Minibinder variants against a halobacterial cupin

The starting design was an 83-residue helical minibinder that laid its third and fourth helices across strands and adjoining loops of a cupin domain-containing protein from Halobacteria. All structures here were modeled, and every statement about binding is a computed prediction, not a measurement.

Target sequence: MTLGAPERPMEPPERLAVGDWDDPVNVEQAYDGIERRVLCTDGEVMMVHYTVEESAVFPEHEHDETRQTVYVVKGAVELFGDYQRRLEAGDSFLVGPGVRHGVRGAVEHTELVDTFSPPIEEYAEK

Starting binder sequence: SPFSPEEQARIEALLEELAEIMRENGLSEEDIEEILEFIRENEFDPEKAELAAKLAAILANNGELTFEKVMKIAKHIAKLPYQ

The two are predicted to dock like this:
């Protein structure tokens, strides 16, 4: 490496993607009081961050082919649909195709990290 | 009303269920009417009305039902897209 900044920034190698918080794949309001931030995706897996306001509602839905994992980073949600349970920071769930699920924000501020395999391509589109 | 007579009947049945849940959990008739008026003014369809009643029932079962929580839920539901 010569002295002076290289003109090209480093790029991730093939099959590695970096989720940069300030440069997400997409950011949108999924529902009132729920922000979806697509962190990274590679056509096989998608990682998403959600913020959820108190009593904001992600309505009951299901996926055709996608398996989804959800980890509660902060706060709490009420999981509802085919199963009902309160989940708090550190808790998680995995939902496969055809299982109906929704969440409600159970406290003032909740953050979730989700993965989807295969990706939900619509989430990455603006 | 933008709803068919069948839809309107379904909505009213769901609102009565919601009102009973609220009443059984100690909300005043004034608070109940305020929530129902909000729902009617925002023209909830049967799907939204059902969601409101379902979530209120869950709150009641958890011992968490309050006017503030039901009104917040209703405000968020009002902004959901119709089916």
């Amino acid at each position: 490496m010569t002295l002076g900044a290289p003109e090209r920034p480093m790029e991730p190698p093939e099959r590695l993607a970096v989720g940069d918080w300030d440069d997400p794949v997409n950011v949108e309001q999924a529902y009132d009081g729920i922000e979806r931030r697509v962190l990274c995706t590679d056509g096989e897996v998608m990682m998403v961050h959600y913020t959820v306001e108190e009593s904001a509602v992600f309505p009951e839905h299901e996926h055709d082919e996608t398996r989804q994992t959800v980890y509660v980073v902060k706060g709490a949600v009420e999981l509802f649909g085919d199963y009902q349970r309160r989940l708090e920071a550190g808790d998680s769930f995995l939902v496969g195709p055809g299982v109906r699920h929704g969440v409600r924000g159970a406290v003032e501020h909740t953050e979730l990290v989700d993965t989807f395999s295969p990706p939900i391509e619509e989430y990455a589109e603006k | 009303s933008p709803f068919s007579p069948e839809e309107q009947a379904r909505i009213e049945a769901l609102l009565e269920e919601l009102a009973e849940i609220m009443r059984e959990n100690g909300l005043s008739e004034e608070d109940i009417e305020e929530i129902l008026e909000f729902i009617r003014e925002n023209e909830f369809d049967p799907e939204k009305a059902e969601l409101a009643a379902k979530l209120a029932a869950i709150l009641a079962n958890n011992g968490e039902l309050t006017f503030e929580k039901v009104m917040k839920i209703a405000k968020h539901i009002a902004k959901l897209p119709y089916q």

On the binder's third helix, Leu51 and Leu55 covered the target's Val57 and Phe80, while Lys54 paired with target Glu60. On the fourth, His76 hydrogen-bonded to target Asp32, and Leu80 in the following loop rested on target Tyr31 and Pro59. Each variant was made from the incumbent, the best design so far, and compared with it. Substitutions were always in the binder.

The first variant had glutamine in place of Leu51, leucine in place of Ile58 and threonine in place of Ile73. Predicted binding was improved, and it became the incumbent. Gln51 kept contact with target Phe80 and hydrogen-bonded to the backbone of target Glu60. Leu58 exchanged the target's Phe80 for Arg85, and Thr73 hydrogen-bonded to target Arg104. Binder Glu47 also gained a salt bridge with target Arg100. The new polar contacts may have helped, but no substitution could be credited alone.

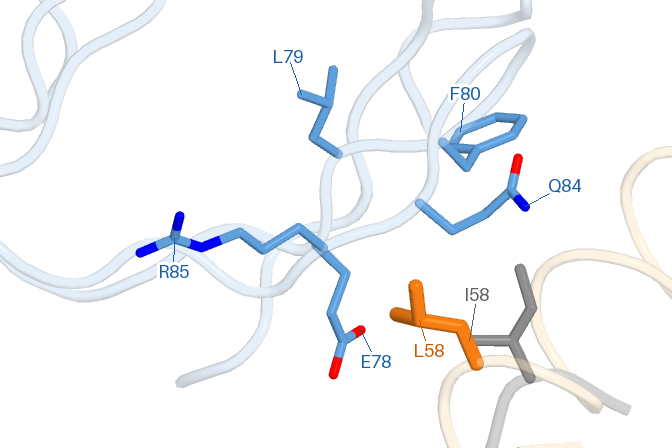
Leucine (orange) in place of Ile58 (gray), with target residues including Glu78, Gln84 and Arg85 in blue. In every panel, a dashed line is a polar contact in that particular model; the discussion ignores those that don't recur across predictions.

With methionine in place of Leu55 and arginine in place of His76, predicted binding was greatly reduced. Met55 kept the leucine's partners, and Arg76 traded hydrogen bonds to target Asp32 for salt bridges with it and target Glu53. However, the binder's Glu47 salt bridge and Gln51 backbone hydrogen bond disappeared, suggesting a shift along the third helix.

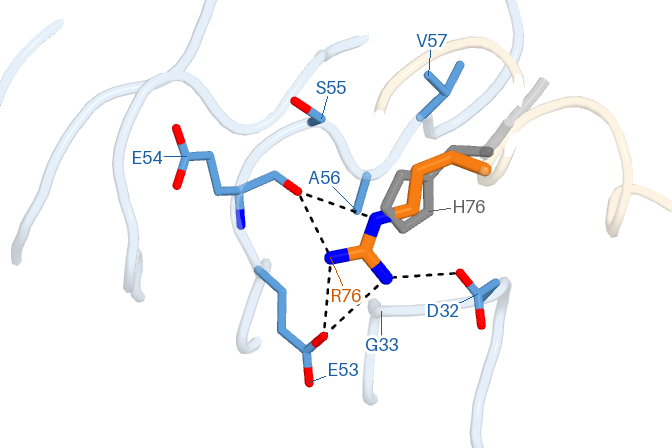
Arginine in place of His76, near target Asp32, Glu53 and Ser55.

Arginine in place of Lys54, valine in place of Leu55 and tyrosine in place of Lys79 gave a variant predicted to bind far more weakly. Arg54 still paired with target Glu60 but lost the hydrogen bond to the backbone of target Gly81. The shorter Val55 only grazed the target's Val57, Phe80 and Arg104, and uncharged Tyr79 gave up a salt bridge with target Asp32.

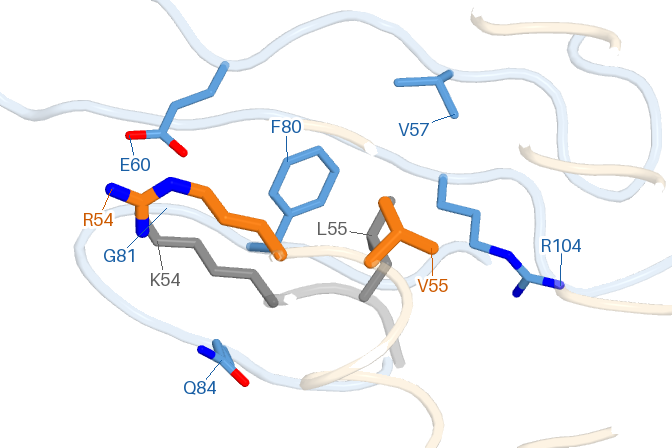
Arginine in place of Lys54 and valine in place of Leu55, by target Glu60, Phe80 and Arg104.

Asparagine in place of both Lys54 and Leu55, with alanine in place of Leu58, sharply reduced predicted binding. The model could not place this binder reliably. Removing a charge and much of the third helix's nonpolar surface was a plausible cause.

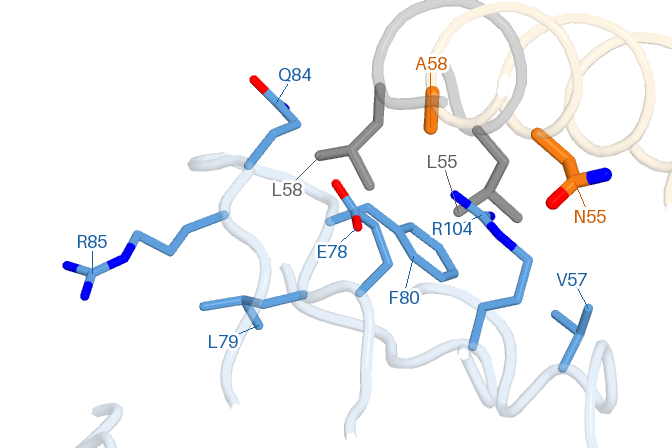
Asparagine in place of Leu55 and alanine in place of Leu58, with target Val57, Phe80 and Gln84.

The next variant, with methionine in place of Leu55, serine in place of Glu64 and arginine in place of Lys72, was predicted to bind much more weakly. Its position was uncertain. In the incumbent, Glu64 had formed a salt bridge with target Arg86, which serine could not supply.

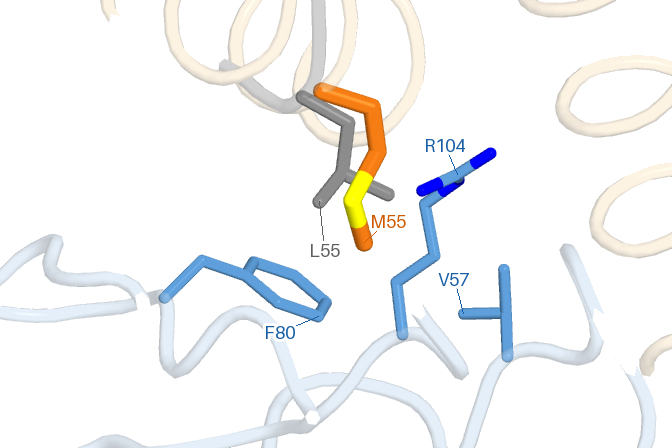
Methionine in place of Leu55, laid onto the earlier pose beside target Val57, Phe80 and Arg104.

Isoleucine in place of Leu18 and methionine in place of Ile77 improved predicted binding, and both were carried forward. Position 18 had no lasting contact with the target, and Met77 lay against target Val57 as isoleucine had. Binder Leu80 now also reached that valine, although Leu55 left it, and binder Gln83 hydrogen-bonded to the backbone of target Glu60. Flexible methionine may have let the helices settle differently.

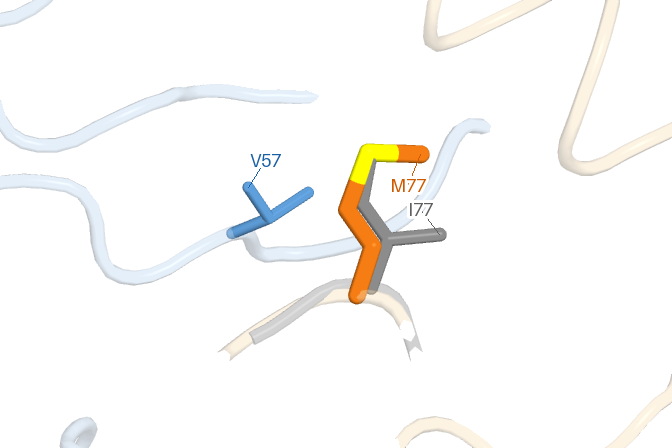
Methionine in place of Ile77, beside target Val57.

With isoleucine in place of both Leu58 and Thr73, and arginine in place of His76, predicted binding was reduced. Ile58 lost contact with target Arg85, and Ile73 touched target Arg104 without threonine's hydrogen bond. Arg76 again paired with the target's Asp32 and Glu53, which evidently did not compensate.

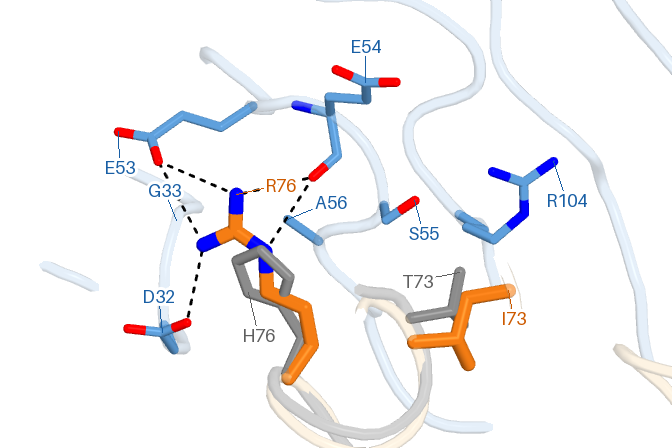
Arginine in place of His76 and isoleucine in place of Thr73, near target Asp32, Glu53 and Arg104.

Phenylalanine in place of Gln51 and arginine in place of Leu58 left predicted binding far lower. No dependable pose emerged. Phenylalanine could not make glutamine's hydrogen bond, and arginine may have been unwelcome beside target Arg85.

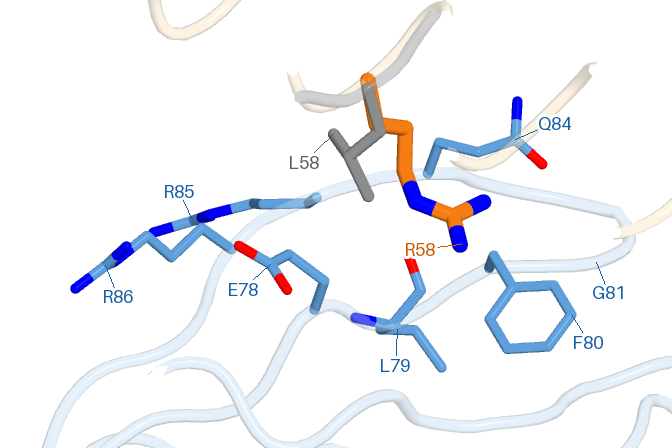
Arginine in place of Leu58, laid onto the earlier pose among target Glu78, Gln84 and Arg85.

A variant with threonine in place of Lys54, phenylalanine in place of Leu55 and leucine in place of Glu64 was predicted to bind far more weakly. Its placement was unresolved, but it lacked the charges that had paired with the target's Glu60 and Arg86, and the new ring may have crowded target Phe80.

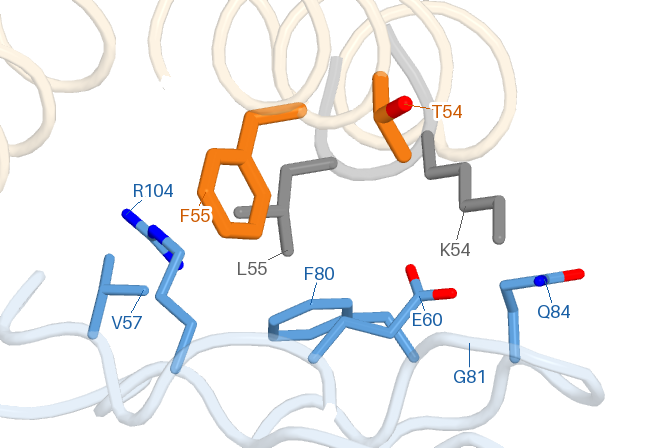
Phenylalanine in place of Leu55 and threonine in place of Lys54, with target Glu60, Phe80 and Arg104.

Glutamine in place of Asn61, phenylalanine in place of His76 and isoleucine in place of Leu80 gave a variant predicted to bind more tightly, the new incumbent. Gln61 made no persistent contact. Phe76 covered the target's Asp32, Ser55 and Ala56 without histidine's hydrogen bonds, and Ile80 kept the target's Tyr31, Val57 and Pro59. Binder Lys72 lost its salt bridge with target Glu54. Better nonpolar packing perhaps outweighed the lost polar contacts.

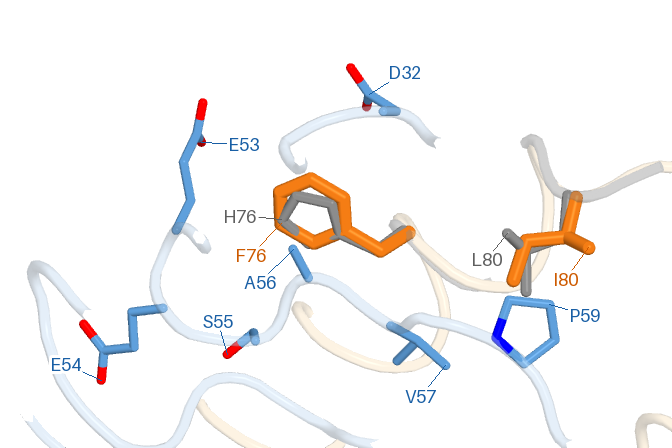
Phenylalanine in place of His76 and isoleucine in place of Leu80, over target Asp32, Ser55, Val57 and Pro59.

Predicted binding fell steeply with methionine in place of Leu59, serine in place of Glu64 and leucine in place of Ile80. The model found no convincing arrangement. Leu59 had leaned on target Arg104, but since two substitutions were conservative, losing the charge opposite target Arg86 was the more obvious suspect.

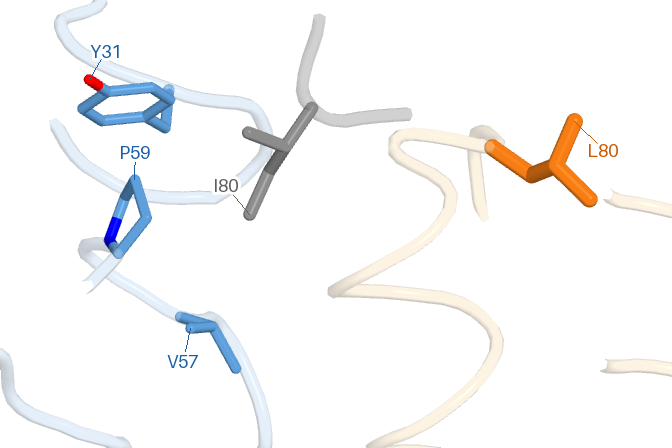
Leucine in place of Ile80, laid onto the earlier pose by target Tyr31, Val57 and Pro59.

Glutamine in place of Glu64 and histidine in place of Lys79 greatly reduced predicted binding. The pose was again uncertain. These substitutions removed the charged partners of the target's Arg86 and Asp32, suggesting that polarity alone was insufficient at one or both sites.

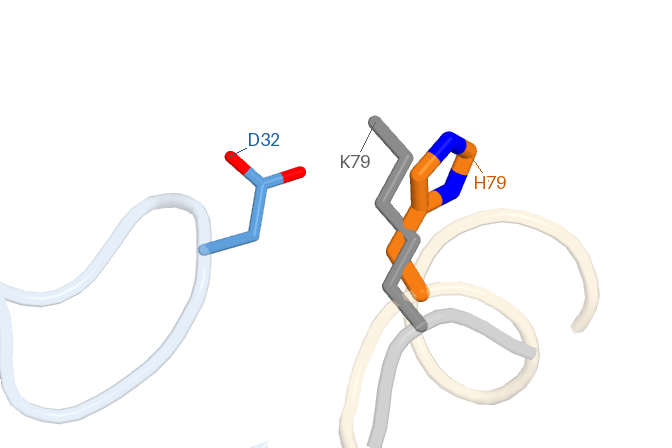
Histidine in place of Lys79, laid onto the earlier pose next to target Asp32.

Histidine in place of Phe76, isoleucine in place of Met77 and leucine in place of Ile80, all starting residues, reduced predicted binding. His76 regained its hydrogen bonds to target Asp32, and Ile77 still touched target Val57, but Leu80 lost that valine. The result supported Phe76, Met77 and Ile80 as a group without separating them.

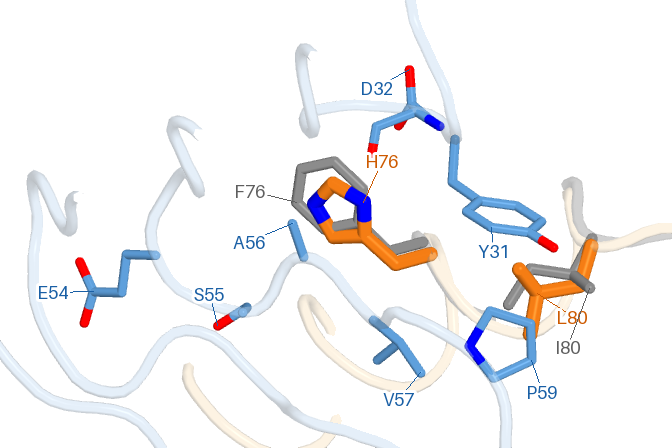
Histidine in place of Phe76 and leucine in place of Ile80, with target Tyr31, Asp32, Val57 and Pro59.

With threonine in place of Lys54 and aspartate in place of Leu58, the binder was predicted to bind much more weakly. It could not be positioned with confidence. Threonine offered target Glu60 no charge, and aspartate may have been repelled by target Glu78, where leucine had packed.

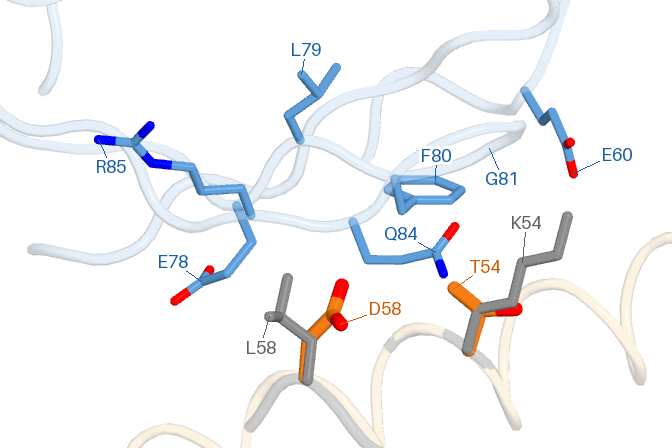
Aspartate in place of Leu58 and threonine in place of Lys54, laid onto the earlier pose near target Glu60, Glu78 and Arg85.

Arginine in place of Lys72, lysine in place of Met77 and serine in place of Lys79 brought a large drop in predicted binding. No reliable complex was obtained. Lys77 would have put a charge against nonpolar target Val57, while Ser79 could not form a salt bridge with target Asp32.

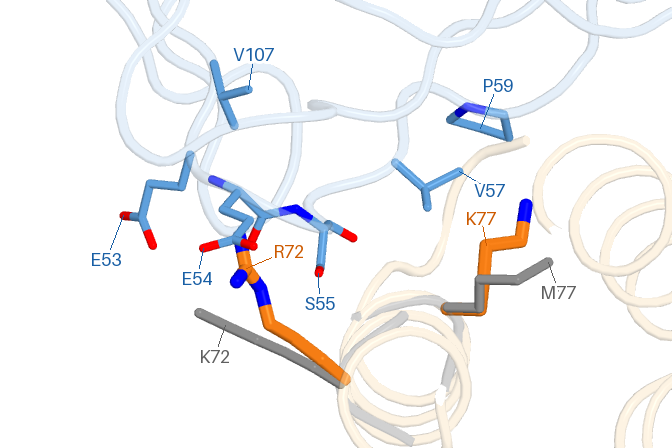
Arginine in place of Lys72 and lysine in place of Met77, laid onto the earlier pose by target Glu54, Ser55 and Val57.

For isoleucine in place of Leu58, arginine in place of Glu64 and aspartate in place of Thr73, predicted binding was greatly reduced. The binder's position was undetermined. Arg64 probably met a like charge in target Arg86, and any attraction between Asp73 and target Arg104 did not rescue the variant.

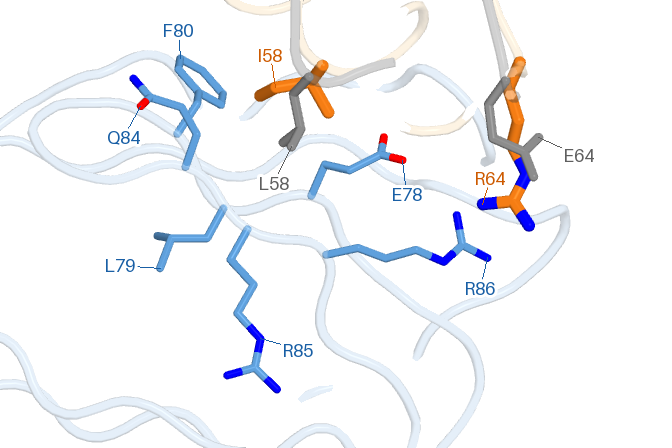
Isoleucine in place of Leu58 and arginine in place of Glu64, with target Glu78, Arg85 and Arg86.

Leucine in place of Asn62, methionine in place of Lys72 and tryptophan in place of Ile80 made predicted binding far weaker. Leu62 rested on the target's charged Glu78 and Arg86, while Met72 and Trp80 kept their predecessors' partners. Binder Lys54 no longer packed against target Gly81 and Gln84, nor binder Leu58 against target Arg85. Tryptophan's bulk may have shifted the binder, though the contacts did not establish a cause.

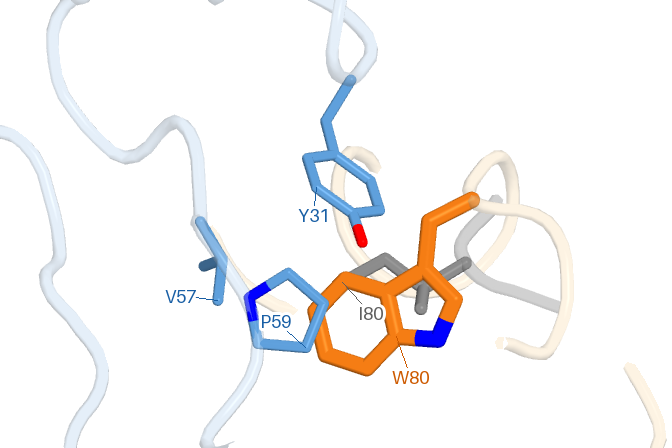
Tryptophan in place of Ile80, against target Tyr31, Val57 and Pro59.

Arginine in place of Glu64, glutamine in place of Lys72 and histidine in place of Lys79 also sharply reduced predicted binding. The pose could not be trusted. Reversing the charge facing target Arg86 while removing the one facing target Asp32 was a likely explanation.

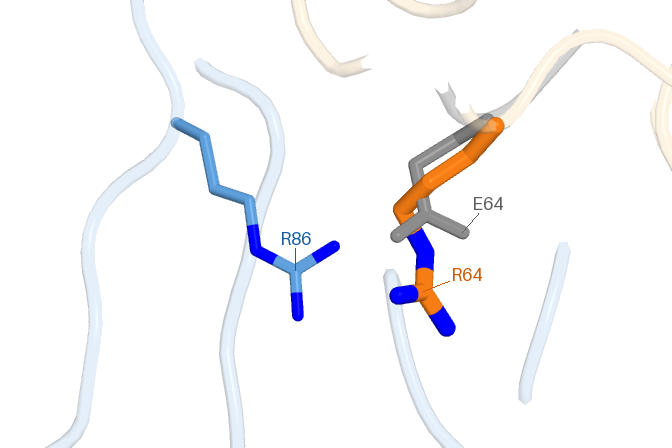
Arginine in place of Glu64, laid onto the earlier pose beside target Arg86.

The best design was therefore the last incumbent, carrying Ile18, Gln51, Leu58, Gln61, Thr73, Phe76, Met77 and Ile80. It had a confidently modeled interface and was predicted to bind far more tightly than the start.

Final binder sequence: SPFSPEEQARIEALLEEIAEIMRENGLSEEDIEEILEFIRENEFDPEKAEQAAKLAALLAQNGELTFEKVMKTAKFMAKIPYQ

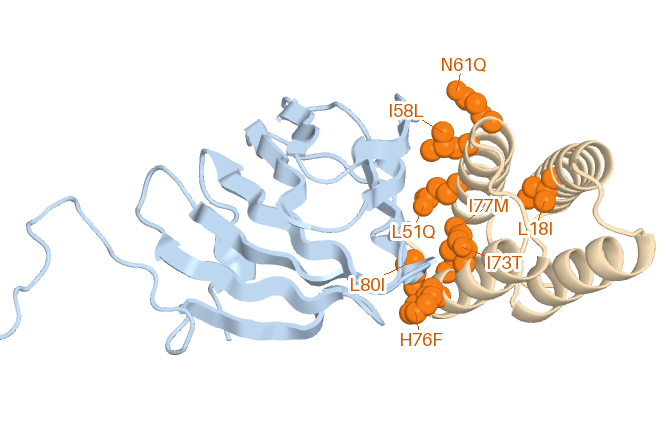
The final complex, with the target pale blue, the binder pale orange and side chains that differ from the start as orange spheres.

The predictions favored a nonpolar center with matched charges around it, though substitutions were only ever tested in combination. The center used leucine at binder position 55 against the target's Phe80 and Arg104, and at 58 against its Glu78, Gln84 and Arg85. Binder Phe76 covered target Asp32, Ser55 and Ala56, while Met77 and Ile80 shared target Val57. Neutral polar side chains suited binder positions 51 and 73, hydrogen-bonding to the target's Glu60 backbone and Arg104, respectively.

Around these, binder Glu47 paired with target Arg100, Lys54 with target Glu60, Glu64 with target Arg86, and Lys79 with target Asp32. Every variant that replaced binder Lys54, Leu55, Glu64, Lys72 or Lys79 was predicted to bind far more weakly. The predictions thus favored keeping those residues, and avoiding charges at binder positions 58, 76 and 77 or a side chain as bulky as tryptophan at 80.